# Fitting a helical minibinder to a LytTr DNA-binding domain

The surface covered by this binder lay mostly across the strands of its target, a LytTr DNA-binding domain from Eubacteriales. Methionine and phenylalanine side chains formed a hydrophobic patch there, with charged residues and exposed backbone nearby. The 66-residue minibinder began with helix 1 across the patch and helix 3 alongside it.

Target sequence: MKDEKYIPVICGKEAAKVKVSDVVMVMKDKRKLRIVTDKKEYDYYERMERVEPFLDSRFFCCLKGCYINMEKVVSMTDQMIYFDNGFKFGLGRQNFIRARQRYKLYLKKTEINEKKACNCKQNSI

Starting binder sequence: QMSDEDQEEEISRLFFRVYTRTGSGRAVVRALRRRLRTRRFSPRMREFALRLIRRLLREERRRRQQ

The predicted pose of the binder on its target:
Amino acid sequence: MKDEKYIPVICGKEAAKVKVSDVVMVMKDKRKLRIVTDKKEYDYYERMERVEPFLDSRFFCCLKGCYINMEKVVSMTDQMIYFDNGFKFGLGRQNFIRARQRYKLYLKKTEINEKKACNCKQNSI
Amino acid sequence: QMSDEDQEEEISRLFFRVYTRTGSGRAVVRALRRRLRTRRFSPRMREFALRLIRRLLREERRRRQQ
């Protein structure tokens, strides 16, 4: 069982740990970093490079200063990305094409890894 | 001088800011229309913003018909 990773978020008087697996998107806008999760948004002064080490292979940089969690995507169509929390996000044509190609590869790799793990457990008993 | 890439980022970031704060496609449409009135975009980037507007309006119409 793998330990869950958390992003430390310090917002004024409050401090929180944000589960990486709950993260939908991370967006840098001027001096503020915005983290969208399943439940709420965090919006605070921070550098992207302080957060990037916590963003694993589920994350893809779809725009400069914008990461999406491919595990949270339910579909991509007509330059729109739809997430499982009801959020949606529009991309320009070239960035959308790149994002959709990367998402297809992510889905194929995830399907293959799940089949390997399942078969391995069944066969080793 | 703003490239098409910079203009695309501006449009997508505006979408993000408004949608995360409101949860409303109509609010995004209003924000995009306002930005198109106040800011000069290249023809390609104006088309991008208009495409997003049309998509969001279509989705709102379908929601209301339920």

All structures and binding effects described here were computed, not measured. Each variant was built on the best design so far, called the incumbent, and compared with it. Target residues are always identified as such, and all others belong to the binder.

## Helices 1 and 3 around the hydrophobic patch

Carrying E9D/L56A, the binder was predicted to interact more weakly with the target than the starting design did. Glu9 in helix 1 had rested against target Leu63, and Leu56 in helix 3 against target Lys88. Shortening both side chains may have cost packing, but the variant could not be placed reliably, and neither substitution could be blamed alone. Both were dropped.

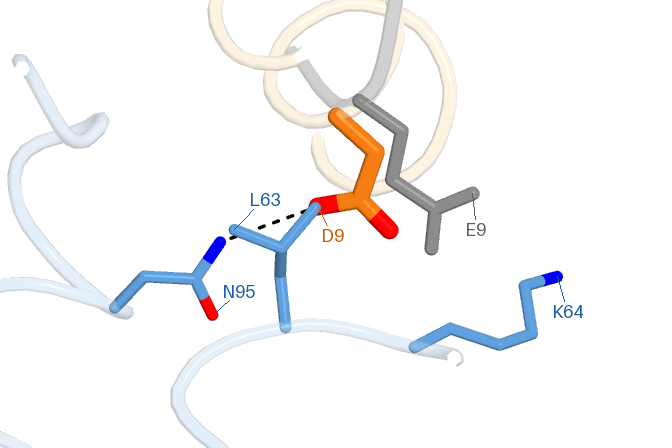
E9D near target Leu63, Lys64 and Asn95, with the old side chain in gray, the new one in orange and target residues in blue. Here and below, any dashes link polar atoms that lie close in one sampled model; only those that persist from model to model count as bonds in the text.

The prediction for F15Q/Y19F, both in helix 1, was that it strengthened binding. Phe15 had lain against target Met80, Lys88, Phe89 and Gly90, whereas Gln15 hydrogen-bonded to the backbone of target Gly90. Phe19 kept the tyrosine's contacts with target Phe87 and Lys88. Elsewhere, Leu52 reached target Met80, although Ser12 lost its hydrogen bond to target Gly90. An amide suits exposed backbone, but this variant could not divide the credit between the substitutions. Both entered the incumbent.

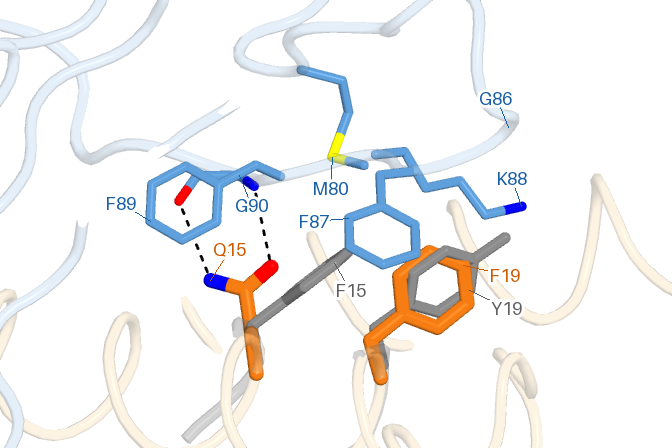
F15Q/Y19F beside target Met80, Gly86, Phe87, Lys88, Phe89 and Gly90.

## Around target Lys88

The computed outcome for G25D, set against the incumbent, was a large gain. Gly25 in helix 2 had made no lasting contact, while Asp25 formed a salt bridge with target Lys88. Ser12 regained its bond to target Gly90, and Gln15 added one to the backbone of target Lys88, though Phe19 and Leu56 no longer packed against that lysine. The new charge pair and backbone bonds probably outweighed the lost packing. G25D was carried forward.

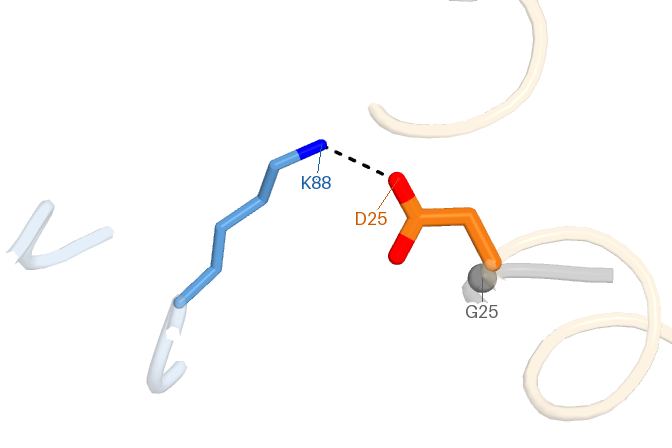
G25D beside target Lys88.

For E59I, the model returned impaired binding. Glu59 in helix 3 had made a hydrogen bond to target Tyr82 and a salt bridge with target Lys88. Isoleucine still touched both but could make neither polar interaction, which suggested that packing alone was a poor exchange here. Glu59 stayed.

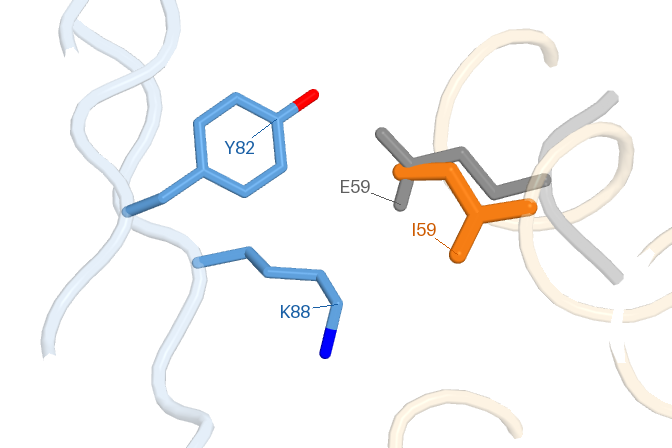
E59I with target Tyr82 and Lys88.

With R63Y, the binder's modelled interaction was far weaker than the incumbent's. Arg63 in helix 3 had sat near the like charge of target Lys88, and Tyr63 found no stable partner. Removing a repulsion might have been expected to help, so the local contacts did not explain the result. Farther away, Ser12 and Arg13 lost their backbone hydrogen bonds to target Gly90 and Lys64, respectively. Arg63 was kept.

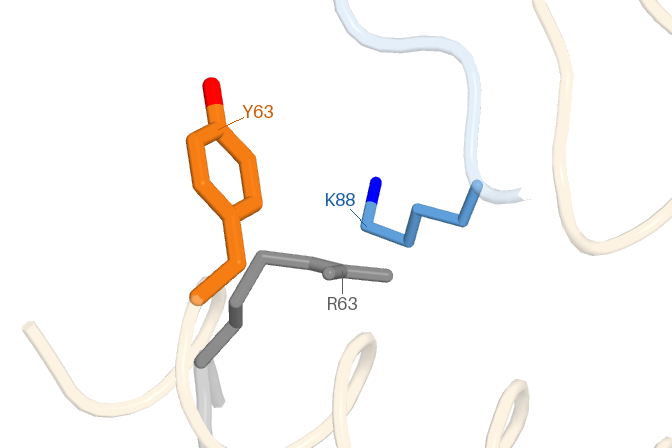
R63Y near target Lys88.

## Helix 1 along the target's backbone

S12Y was expected to weaken binding greatly. Ser12 had touched target Phe89 while bonding to the backbone of target Gly90. Tyr12 spread across target Met27, Leu63, Cys66 and Phe89 and bonded to the backbone of target Lys64 instead. Arg13 lost its own bond to that residue, and Gln15 its bond to target Lys88. The bulky ring apparently made its contacts at its neighbours' expense, and it was rejected.

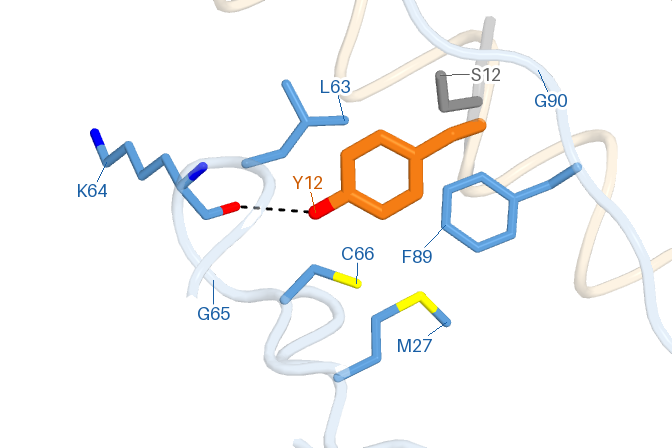
S12Y among target Met27, Leu63, Lys64, Gly65, Cys66, Phe89 and Gly90.

Relative to the incumbent, the predicted result of Q15F was a loss. The restored phenylalanine packed against target Met80, Lys88 and Phe89 but gave up glutamine's backbone hydrogen bonds to target Lys88 and Gly90. This reversal isolated position 15 and suggested that, in this background, those bonds were worth more than hydrophobic coverage. Gln15 remained.

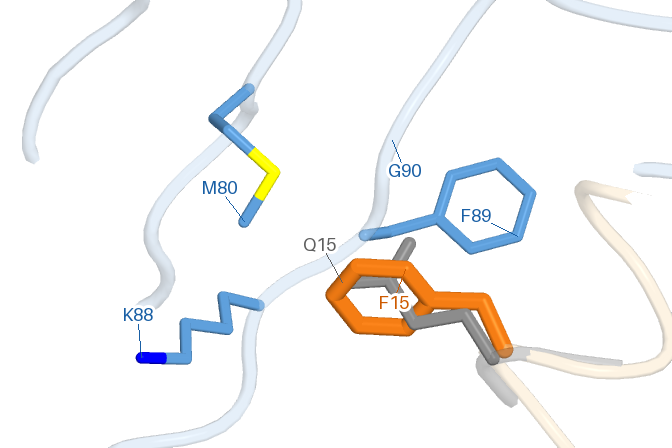
Q15F with target Met80, Lys88, Phe89 and Gly90.

Modelling of Q15H/R51I gave severely impaired binding. His15 touched target Met80 and Phe89 without reproducing glutamine's backbone bonds. Arg51 in helix 3 had only grazed target Asp78 and Gln79, and Ile51 made no persistent contact. The missing bonds echoed Q15F, although R51I could have contributed to the larger drop. Neither substitution was retained.

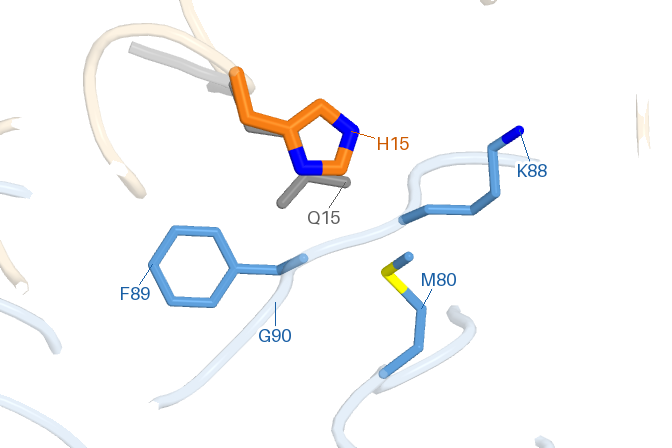
Q15H with target Met80, Lys88, Phe89 and Gly90.

Bearing E8M, the binder was predicted to hold the target far more weakly than the incumbent did. Glu8, early in helix 1, had nestled against target Leu63, Gly92 and Asn95, hydrogen-bonding to the glycine's backbone and to the asparagine. With methionine, no dependable bound arrangement emerged. The carboxylate may have anchored this end of the helix, and it was kept.

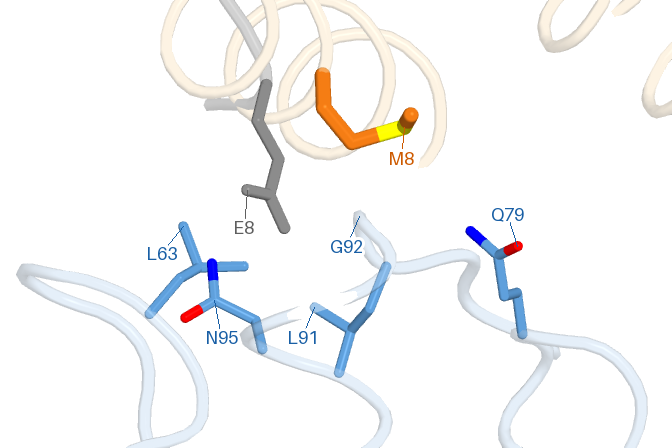
E8M near target Leu63, Gln79, Leu91, Gly92 and Asn95.

## Around target Asp29

By prediction, R17I left binding about unchanged. Arg17 in helix 1 had formed a salt bridge with target Asp29, whereas Ile17 simply leaned against it. Arg13 also came to touch that aspartate, losing its bond to target Lys64. The salt bridge seemed to add little net benefit, as often happens when water competes for the charges. The incumbent stood.

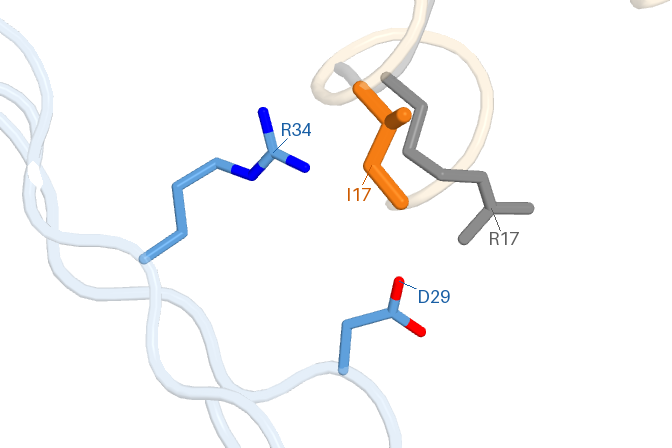
R17I beside target Asp29 and Arg34.

The modelled outcome for R13E, compared with the incumbent, was a large loss. Arg13, a helical turn from Arg17, had lain against target Met27 and hydrogen-bonded to the backbone of target Lys28 and Lys64. Glutamate could not donate such bonds, and it brought a negative charge up against target Asp29. Both effects probably mattered, and Ser12 and Gln15 lost backbone bonds too. Arg13 stayed.

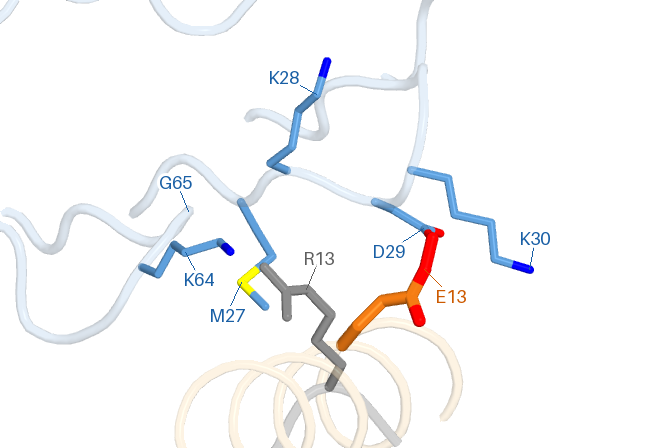
R13E among target Met27, Lys28, Asp29, Lys30, Lys64 and Gly65.

## The stretch from target Gly90 to Asn95

For S12T, the calculation indicated impaired binding. Thr12 touched target Leu63 and Phe89 but, despite keeping a hydroxyl, lacked serine's bond to target Gly90. Gln15 again lost its bond to target Lys88. Together with S12Y, this implied that extra bulk at position 12 disturbed the local hydrogen bonding. Serine was retained.

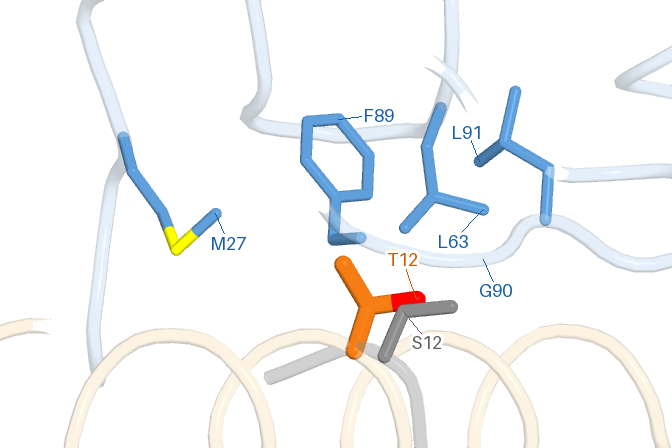
S12T with target Met27, Leu63, Phe89, Gly90 and Leu91.

Carrying E8L/D25S, the binder formed a computed interaction far weaker than the incumbent's. The substitutions removed both the helix 1 carboxylate that had bonded to target Gly92 and Asn95 and the helix 2 charge that had paired with target Lys88. The variant had no trustworthy placement, and either change could have been responsible. Both were discarded.

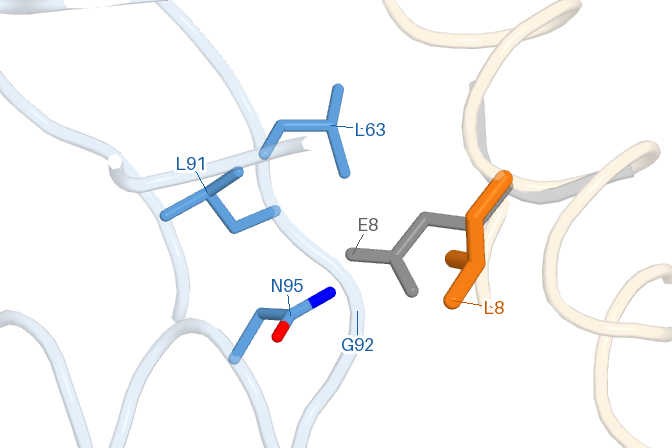
E8L, with the variant laid onto the earlier design's pose, near target Leu63, Leu91, Gly92 and Asn95.

E8L alone was predicted to weaken binding sharply. Even with Asp25 present, the binder's position on the target was uncertain. Leucine, which cannot make glutamate's side-chain hydrogen bonds, was therefore enough for a large loss, while the effect of D25S remained unknown. The incumbent was unchanged.

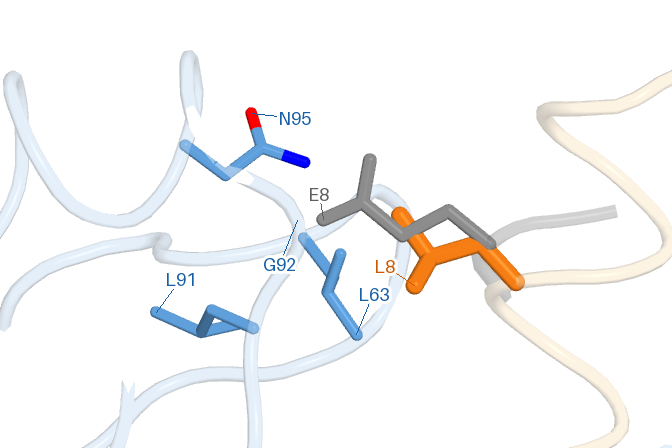
E8L near target Leu63, Leu91, Gly92 and Asn95.

Against the incumbent, the computed result for E9L/F48H was a loss. Glu9 had touched target Leu63 and Lys64, and Leu9 kept only the former. Phe48 in helix 3 had covered target Gly90, Leu91 and Gly92, while the smaller, more polar His48 reached only the last. Gln15 also lost contacts with target Lys88 and Phe89. Reduced packing was a plausible cause, though the substitutions were not tested separately. Neither was kept.

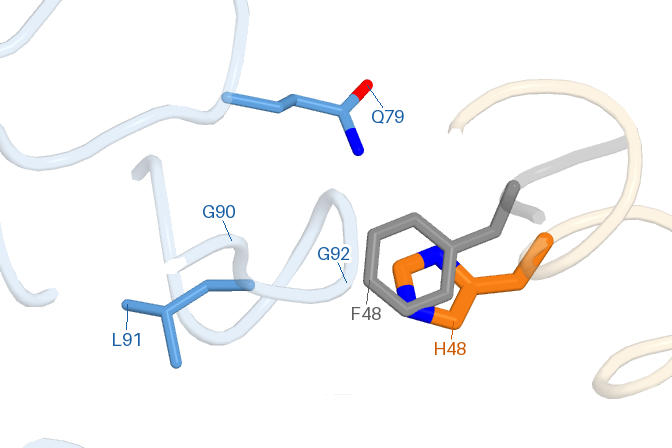
F48H beside target Gln79, Gly90, Leu91 and Gly92.

## Helix 2 and the ends of helix 1

The model's output for V28T was improved binding. Neither valine nor threonine at this helix 2 position made steady contact with the target. Elsewhere, Arg21 gained salt bridges with target Glu41 and Asp43, Phe19 returned to target Lys88, and Leu56 left target Met80. A subtle shift in the helices might have been responsible, but no direct contact explained the gain. V28T joined the incumbent.

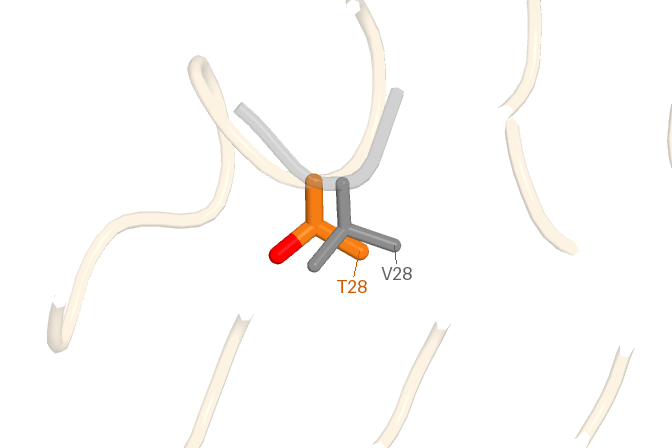
V28T, with no target residue close enough to be drawn.

With E8M on this new background, the predicted interaction was far weaker than the incumbent's. Met8 touched target Gly92 but lacked glutamate's hydrogen bonds to that residue and to target Asn95. Farther along helix 1, Phe16, Phe19 and Thr20 lost packing against target Phe89, Lys88 and Phe87, respectively. This fitted the idea that Glu8 helped seat the whole helix, and the substitution was dropped.

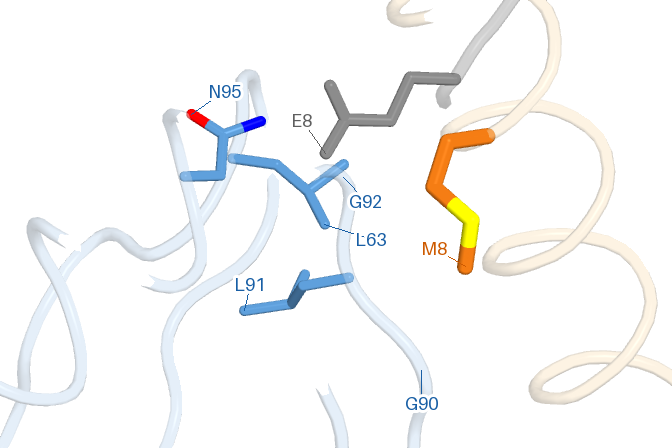
E8M with target Leu63, Gly90, Leu91, Gly92 and Asn95.

E8K was computed to weaken binding severely. Lysine reversed the charge of the residue that had bonded to target Gly92 and Asn95, and no reliable complex was obtained. Its side chain donates hydrogen bonds rather than accepting them, so it probably shared the shortcoming of methionine and leucine: none could stand in for a carboxylate. Glu8 remained.

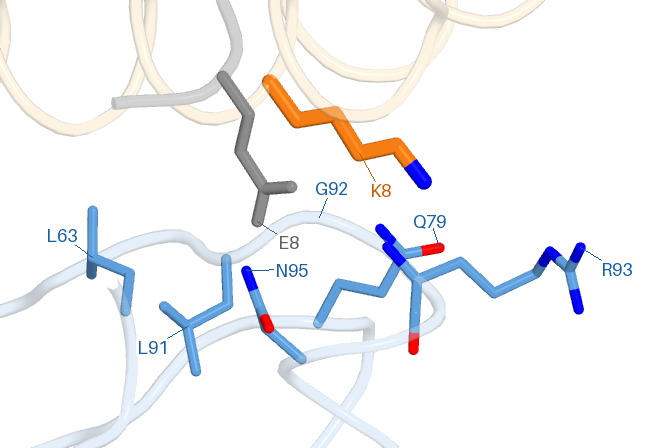
E8K near target Leu63, Gln79, Leu91, Gly92, Arg93 and Asn95.

## The whole interface

The best design carried F15Q/Y19F/G25D/V28T. It was predicted to bind far better than the starting design, and its interface was modelled with confidence.

Final binder sequence: QMSDEDQEEEISRLQFRVFTRTGSDRATVRALRRRLRTRRFSPRMREFALRLIRRLLREERRRRQQ

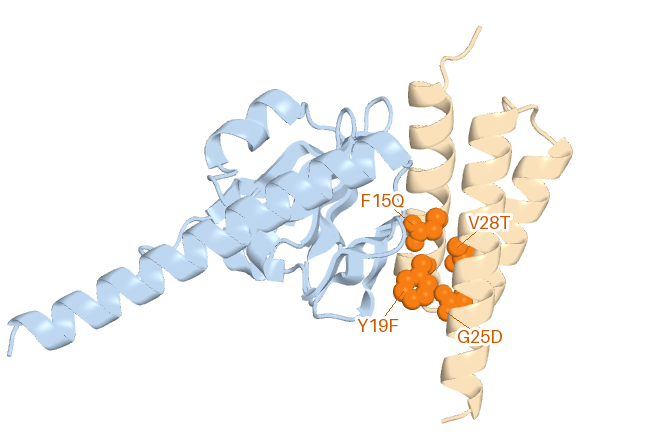
The whole final complex, with the target in pale blue, the binder in pale orange and the side chains of F15Q/Y19F/G25D/V28T as orange spheres.

The predictions favored a binder that covered the hydrophobic patch while hydrogen-bonding to the backbone around it. On helix 1, that meant a carboxylate at position 8 for target Gly92 and Asn95, a small serine at 12 for target Gly90, an arginine at 13 for target Lys28 and Lys64, and a glutamine at 15 for target Lys88 and Gly90. Phe16, Phe19 and Phe48 supplied aromatic packing, although none was tested alone. Acidic residues at 25 and 59 were favored opposite target Lys88. Thr28 and Arg63 were preferred for less evident reasons, while position 17 tolerated isoleucine.

The same predictions argued against extra bulk at position 12, a negative charge at 13 near target Asp29, and a positive charge at 8. They also disfavored hydrophobic replacements at 8, 15 and 59, where packing did not appear to make up for lost polar interactions.